Researcher: A phenylalanine sits in a loop of our target, beside strands bearing arginines and a glutamate. The protein is a type II toxin-antitoxin system HicA family toxin from Mucilaginibacter.

The target sequence is: MLTLTTHTLEKLEMLLKTSGYRVRYEKGNFKTGACLLQSSKMIVVNKFSNLESRIQSLVELLRELEIDHKQLDEKQIAFLHQLKQTNLQL

The starting 91-residue minibinder is: QNIFGIEFSDEELEVAAKDIGQFSPEAALDILLRIALDEAENGTPLRFIKQLIAGIVVSLRYLRKKGIKIKKKYRRQIRKLRRKVRRLKAQ

Modeller: All structures and binding effects here are predictions from modelled interfaces, not measurements. Each design is compared with the incumbent, the best so far.

Researcher: Does D19T/F23Y/I31L/L32N improve affinity? Binder Asp19, in helix 1, hydrogen-bonds to target Gln38 and Ser39. Binder Phe23, in a loop, lies against target Phe30, Cys35 and Leu37. In helix 2, Ile31 meets target Gly28 and Phe30, while Leu32 grazes target Leu37.

Modeller: No, predicted affinity drops, so the start remains the incumbent. Thr19 loses the bonds to target Ser39, Tyr23 keeps only target Cys35, and Leu31 shifts toward target Val44. Lost hydrogen bonds and hydrophobic packing may both matter.

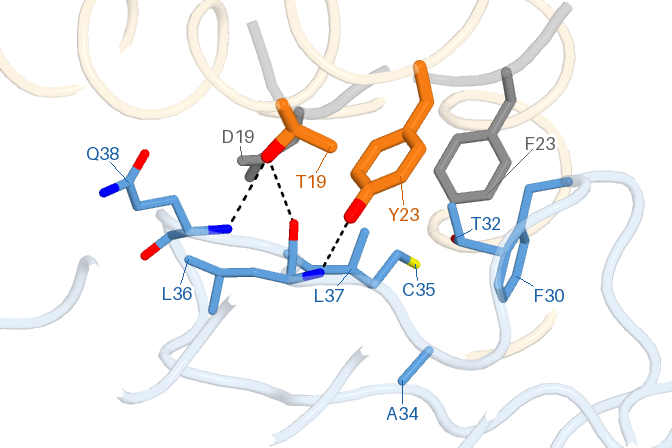
D19T and F23Y near target Phe30, Cys35, Leu37 and Gln38, with old side chains gray, new ones orange and target residues blue. Each close-up shows one of several predicted models, with close polar atoms joined by dashes; the text follows the consensus of the predictions, so the two can differ.

Researcher: How does V15Q/L32Y/Q51G change binding? Binder Val15 rests on target Gln38 and Ser39, Leu32 grazes target Leu37, and Gln51, in helix 3, meets target Ser39 and Ser40.

Modeller: It boosts predicted binding and becomes the incumbent. Gln15 keeps valine's partners, and the larger Tyr32 packs against target Leu37. The backbones of binder Phe48 and Leu52 gain hydrogen bonds to target Arg22 and Ser40, respectively. Glycine may let helix 3 approach more closely, though no substitution is isolated.

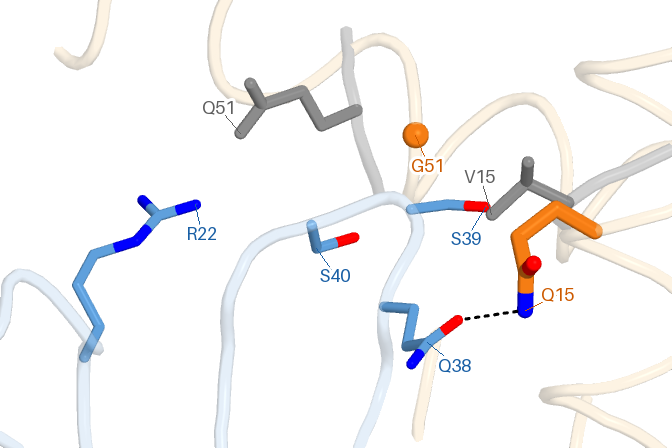
V15Q and Q51G near target Gln38, Ser39 and Ser40.

Researcher: What is the expected effect of Q22V/I31E? Binder Gln22 touches target Cys35 and bonds to the backbone of target Leu36. Ile31 lies against target Gly28 and Phe30.

Modeller: It is expected to diminish binding. Valine's side chain cannot make that hydrogen bond, and Glu31 puts negative charge near target Glu26, probably causing repulsion. Binder Phe23 also slips off target Cys35 and Leu37.

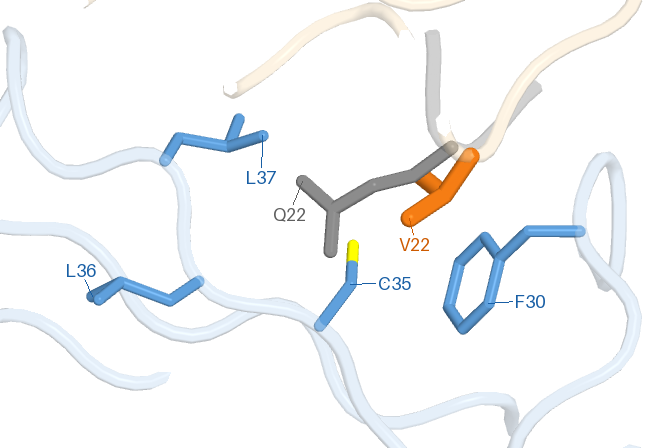
Q22V near target Phe30, Cys35 and Leu36.

Researcher: Does Q15H/I35R improve affinity? Binder Gln15 contacts target Gln38 and Ser39, and Ile35, in helix 2, nestles against target Arg24, Glu26 and Met42.

Modeller: No, predicted affinity drops sharply. No reliable binding arrangement emerges, so there are no contacts to interpret. A long, charged arginine may fit poorly where isoleucine sat, but that is conjecture.

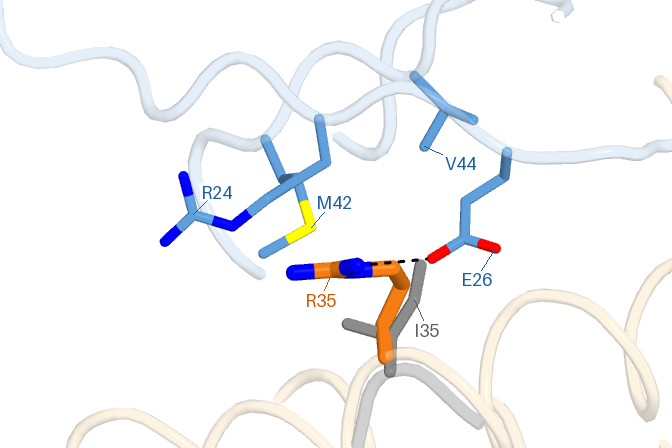
I35R near target Arg24, Glu26 and Met42.

Researcher: How does E12Y/F23P/I35T change binding? Binder Glu12 only brushes target Ser39, while Phe23 and Ile35 cover patches around target Phe30 and Met42, respectively.

Modeller: It severely erodes predicted binding, and the binder's placement is uncertain. Proline and threonine offer less hydrophobic surface, which could weaken both patches together.

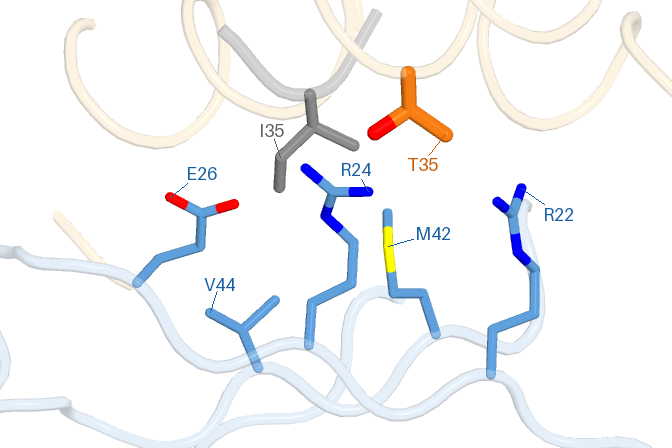
I35T near target Arg24, Glu26 and Met42.

Researcher: What should we expect from Q15V/Y32L/G51L? Binder Gln15 meets target Gln38 and Ser39, Tyr32 meets target Leu37, and Gly51 skims target Ser39 and Ser40.

Modeller: Weaker predicted binding. Val15 keeps only target Ser39, and Leu32 hardly reaches target Leu37. Leu51 touches target Ser39, but the backbone bonds from binder Phe48 and Leu52 vanish, perhaps because its bulk holds helix 3 away.

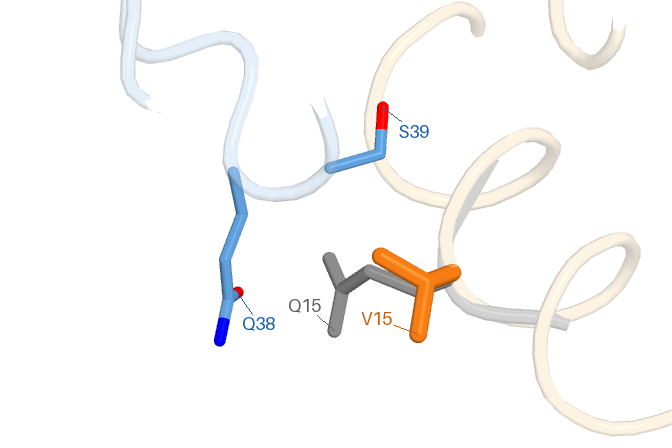
Q15V near target Gln38 and Ser39.

Researcher: Does Q15E/D19A/R34N/F48W improve affinity? Binder Gln15 and Asp19 engage target Gln38 and Ser39. Binder Arg34 forms a salt bridge with target Glu26 and bonds to the backbone of target Lys27. Phe48 bonds through its backbone to target Arg22.

Modeller: No, predicted affinity falls. Trp48 preserves the backbone bond, but Glu15 loses target Gln38, Ala19 makes no hydrogen bonds, and Asn34 has no lasting contact. Removing those polar anchors is the likely cost.

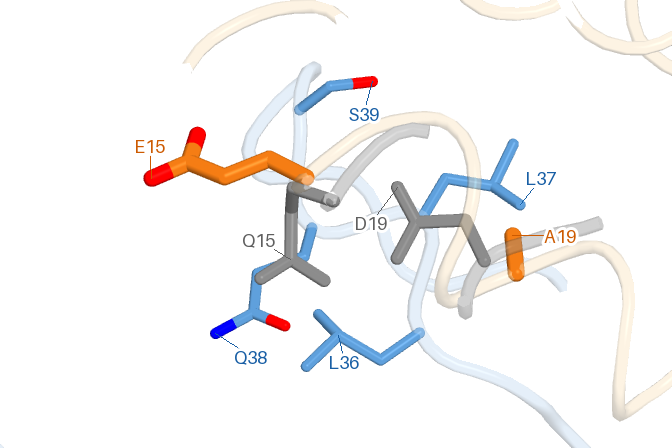
D19A and Q15E near target Leu37, Gln38 and Ser39.

Researcher: How does Q15F/F48R change binding? Binder Gln15 touches target Gln38 and Ser39, and the Phe48 backbone bonds to target Arg22.

Modeller: It erodes predicted binding. Phe15 retains only target Gln38, and Arg48 loses its hold on the target, possibly repelled by target Arg22.

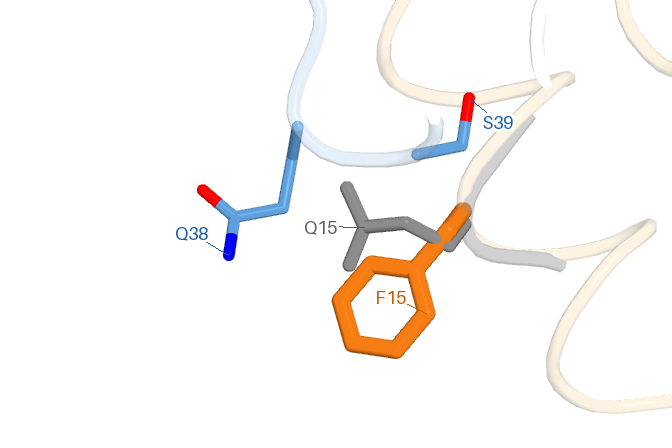
Q15F near target Gln38 and Ser39.

Researcher: What is the expected effect of A27D/T44I? Binder Ala27, in helix 2, grazes target Asn29, and Thr44, in a loop, grazes target Arg22.

Modeller: It is expected to enhance binding, and becomes the incumbent. Asp27 reaches target Asn29 and can accept a hydrogen bond from its backbone, which plausibly helps. Ile44 still makes only glancing contact, though its contribution cannot be separated.

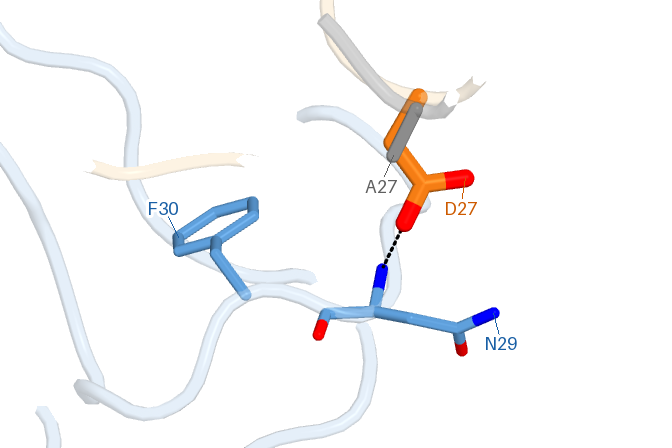
A27D near target Asn29 and Phe30.

Researcher: Does I20V/F48Q/S59V/K84R improve affinity? Of these binder residues, only Phe48 consistently contacts the target, through its backbone bond to target Arg22.

Modeller: Yes, predicted affinity improves, and all four substitutions carry forward. Gln48 keeps that bond and the others stay off the interface, so the contacts do not explain the gain.

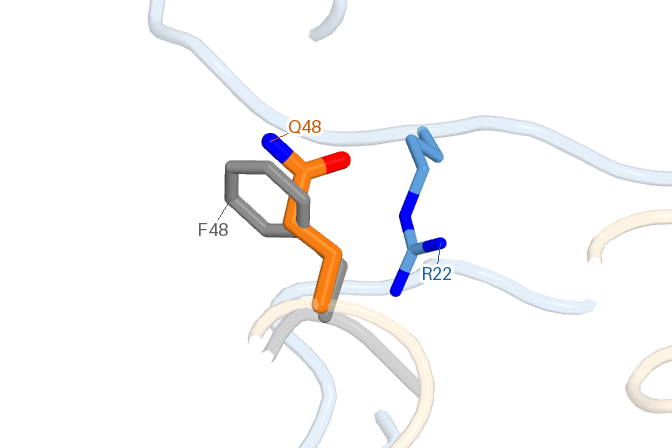
F48Q near target Arg22.

Researcher: How does G21E/R47E change binding? Neither binder Gly21, in helix 1, nor Arg47, in helix 3, has a persistent target contact.

Modeller: It leaves predicted binding about as is, and the incumbent stays. Neither glutamate engages the target, which probably explains the indifference.

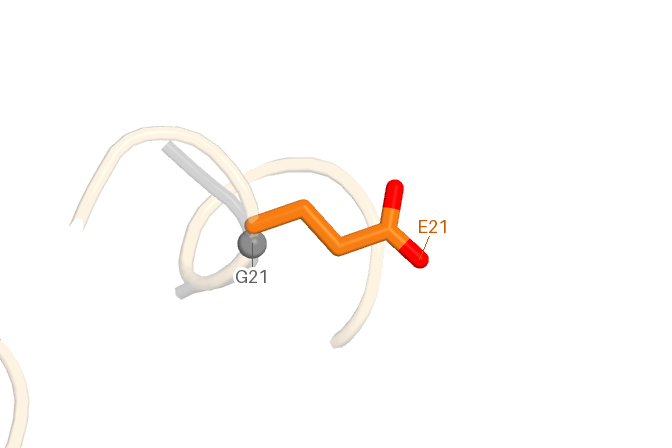
G21E, with no target residue close enough to draw.

Researcher: What is the expected effect of Q22E/G51N? Binder Gln22 touches target Cys35 and bonds to the backbone of target Leu36. Gly51 skims target Ser39 and Ser40.

Modeller: It is expected to diminish binding greatly. Asn51 gains a bond to the backbone of target Ser39, but Glu22 loses its bond, as do binder Asp27 and Gln48. Unlike glutamine, a charged glutamate side chain cannot donate a hydrogen bond, which may be part of the cost.

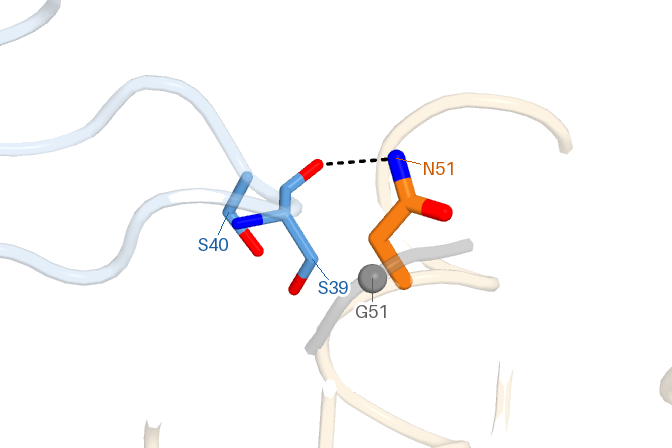
G51N near target Ser39 and Ser40.

Researcher: Does D19S/I44E improve affinity? Binder Asp19 bonds to the backbones of target Gln38 and Ser39 and to that serine's side chain. Ile44 brushes target Arg22.

Modeller: No, predicted affinity drops steeply. Ser19 keeps only the bond to target Gln38, binder Gln15 loses its packing, and Glu44 finds no stable partner. As with threonine and alanine, a neutral residue seems unable to reproduce aspartate's network.

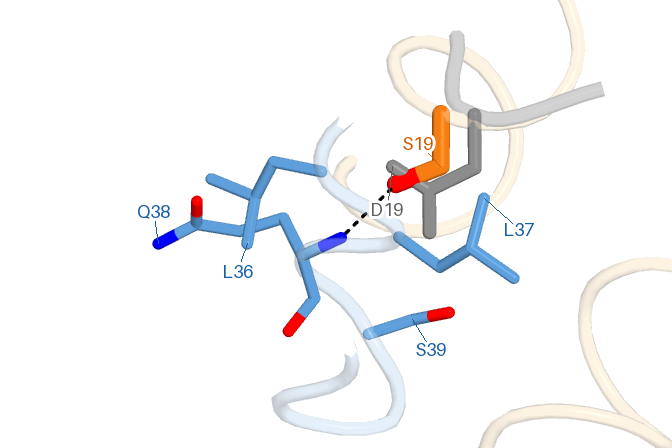
D19S near target Leu37, Gln38 and Ser39.

Researcher: How does Q22K/D27E change binding? Binder Gln22 and Asp27 bond to the backbones of target Leu36 and Asn29, respectively.

Modeller: Predicted binding is essentially unchanged, so the incumbent stays. Both bonds survive, probably because lysine can still donate and glutamate still accept. Lys22 gives up target Cys35, while Glu27 adds packing on target Gly28 and Asn29.

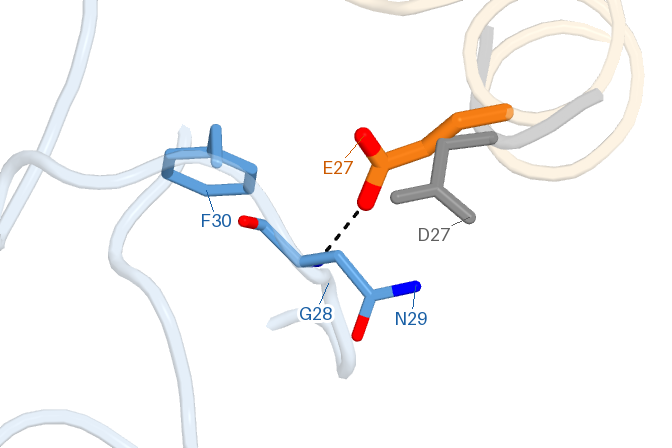
D27E near target Gly28, Asn29 and Phe30.

Researcher: What should we expect from D27E/R34Y/I44R/G51Y? Binder Asp27 bonds to target Asn29, and Arg34 to target Glu26 and Lys27. Ile44 grazes target Arg22, and Gly51 skims target Ser39 and Ser40.

Modeller: Diminished predicted binding. Glu27 adds a bond to the backbone of target Phe30, but Tyr34 gives up the salt bridge and Arg44 brings like charge near target Arg22. Tyr51 touches both serines, while binder Gln48 and Leu52 lose their backbone bonds, again suggesting crowding.

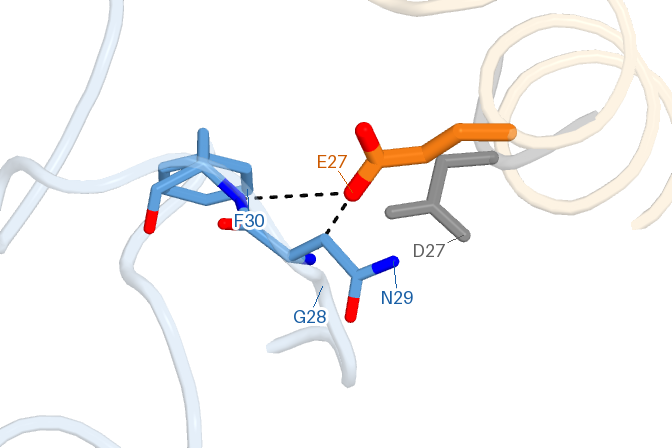
D27E near target Gly28, Asn29 and Phe30.

Researcher: Does Q22E/F23Y/D27E improve affinity? Binder Gln22 bonds to target Leu36, Phe23 covers target Phe30, Cys35 and Leu37, and Asp27 bonds to target Asn29.

Modeller: No, predicted affinity falls a long way. Glu22 again lacks its hydrogen bond, and Tyr23 again misses target Leu37. Glu27 keeps its bond and was tolerated alongside Lys22, so the other two are likelier causes.

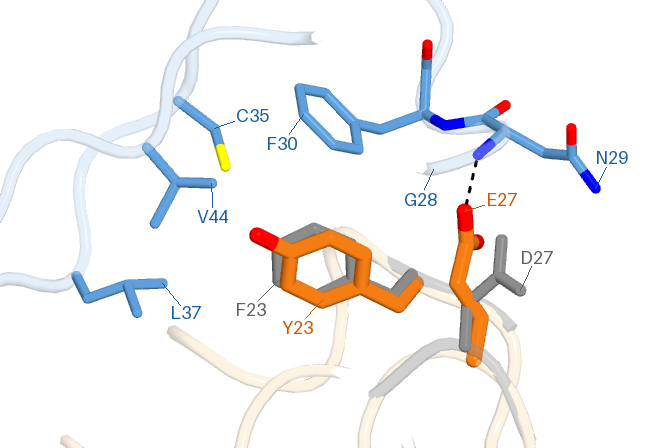
F23Y and D27E near target Asn29, Phe30, Cys35 and Leu37.

Researcher: How does R34N/I35D change binding? Binder Arg34 holds target Glu26 and Lys27, and Ile35 lies against target Arg24, Glu26 and Met42.

Modeller: It strongly erodes predicted binding. Asp35 forms salt bridges with target Arg22 and Arg24, but Asn34 loses contact and binder Ile31 leaves target Phe30. The new ion pairs apparently cannot repay those losses and the cost of stripping water from a charge.

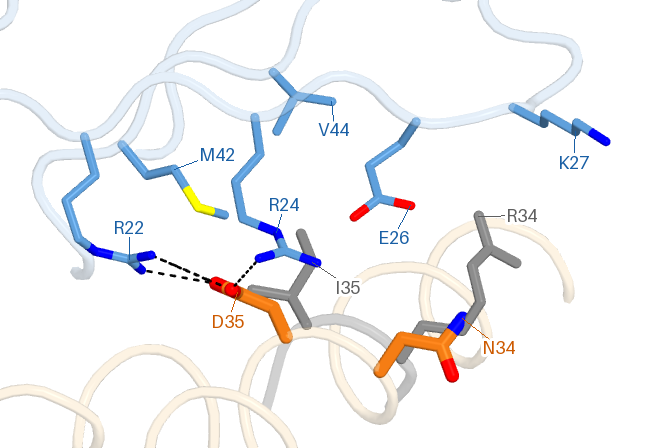
I35D and R34N near target Arg22, Arg24, Glu26 and Met42.

Researcher: Which design is best overall?

Modeller: The one combining V15Q/L32Y/Q51G, A27D/T44I and I20V/F48Q/S59V/K84R. It is predicted to bind far better than the start, with a confidently modelled interface.

Its sequence is: QNIFGIEFSDEELEQAAKDVGQFSPEDALDIYLRIALDEAENGIPLRQIKGLIAGIVVVLRYLRKKGIKIKKKYRRQIRKLRRRVRRLKAQ

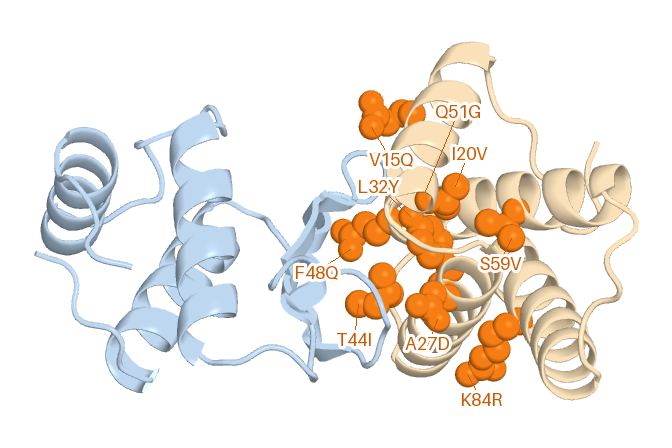
The whole final complex, with the target pale blue, the binder pale orange and side chains that differ from the start as orange spheres.

Researcher: What does this target want from a binder?

Modeller: Substitutions came in groups, so individual preferences are inferences. The predictions favor hydrophobic packing from binder Phe23, Ile31, Tyr32 and Ile35 over target Phe30, Cys35, Leu37 and Met42. Around that, they favor Gln15 and Asp19 at target Gln38 and Ser39, a hydrogen-bond donor at binder position 22, and an acidic residue at 27. Binder Arg34, Asp38 and Glu39 complement target Glu26, Arg24 and Arg22, respectively, though the two acids were never varied. Glycine at binder position 51 seems to leave room for backbone bonds from 48 and 52.

In the binder, the predictions argue against replacing Asp19, Phe23 or Arg34, and against glutamate at 22, polar or charged residues at 31 and 35, bulk at 51, and arginine at 44 or 48, near target Arg22.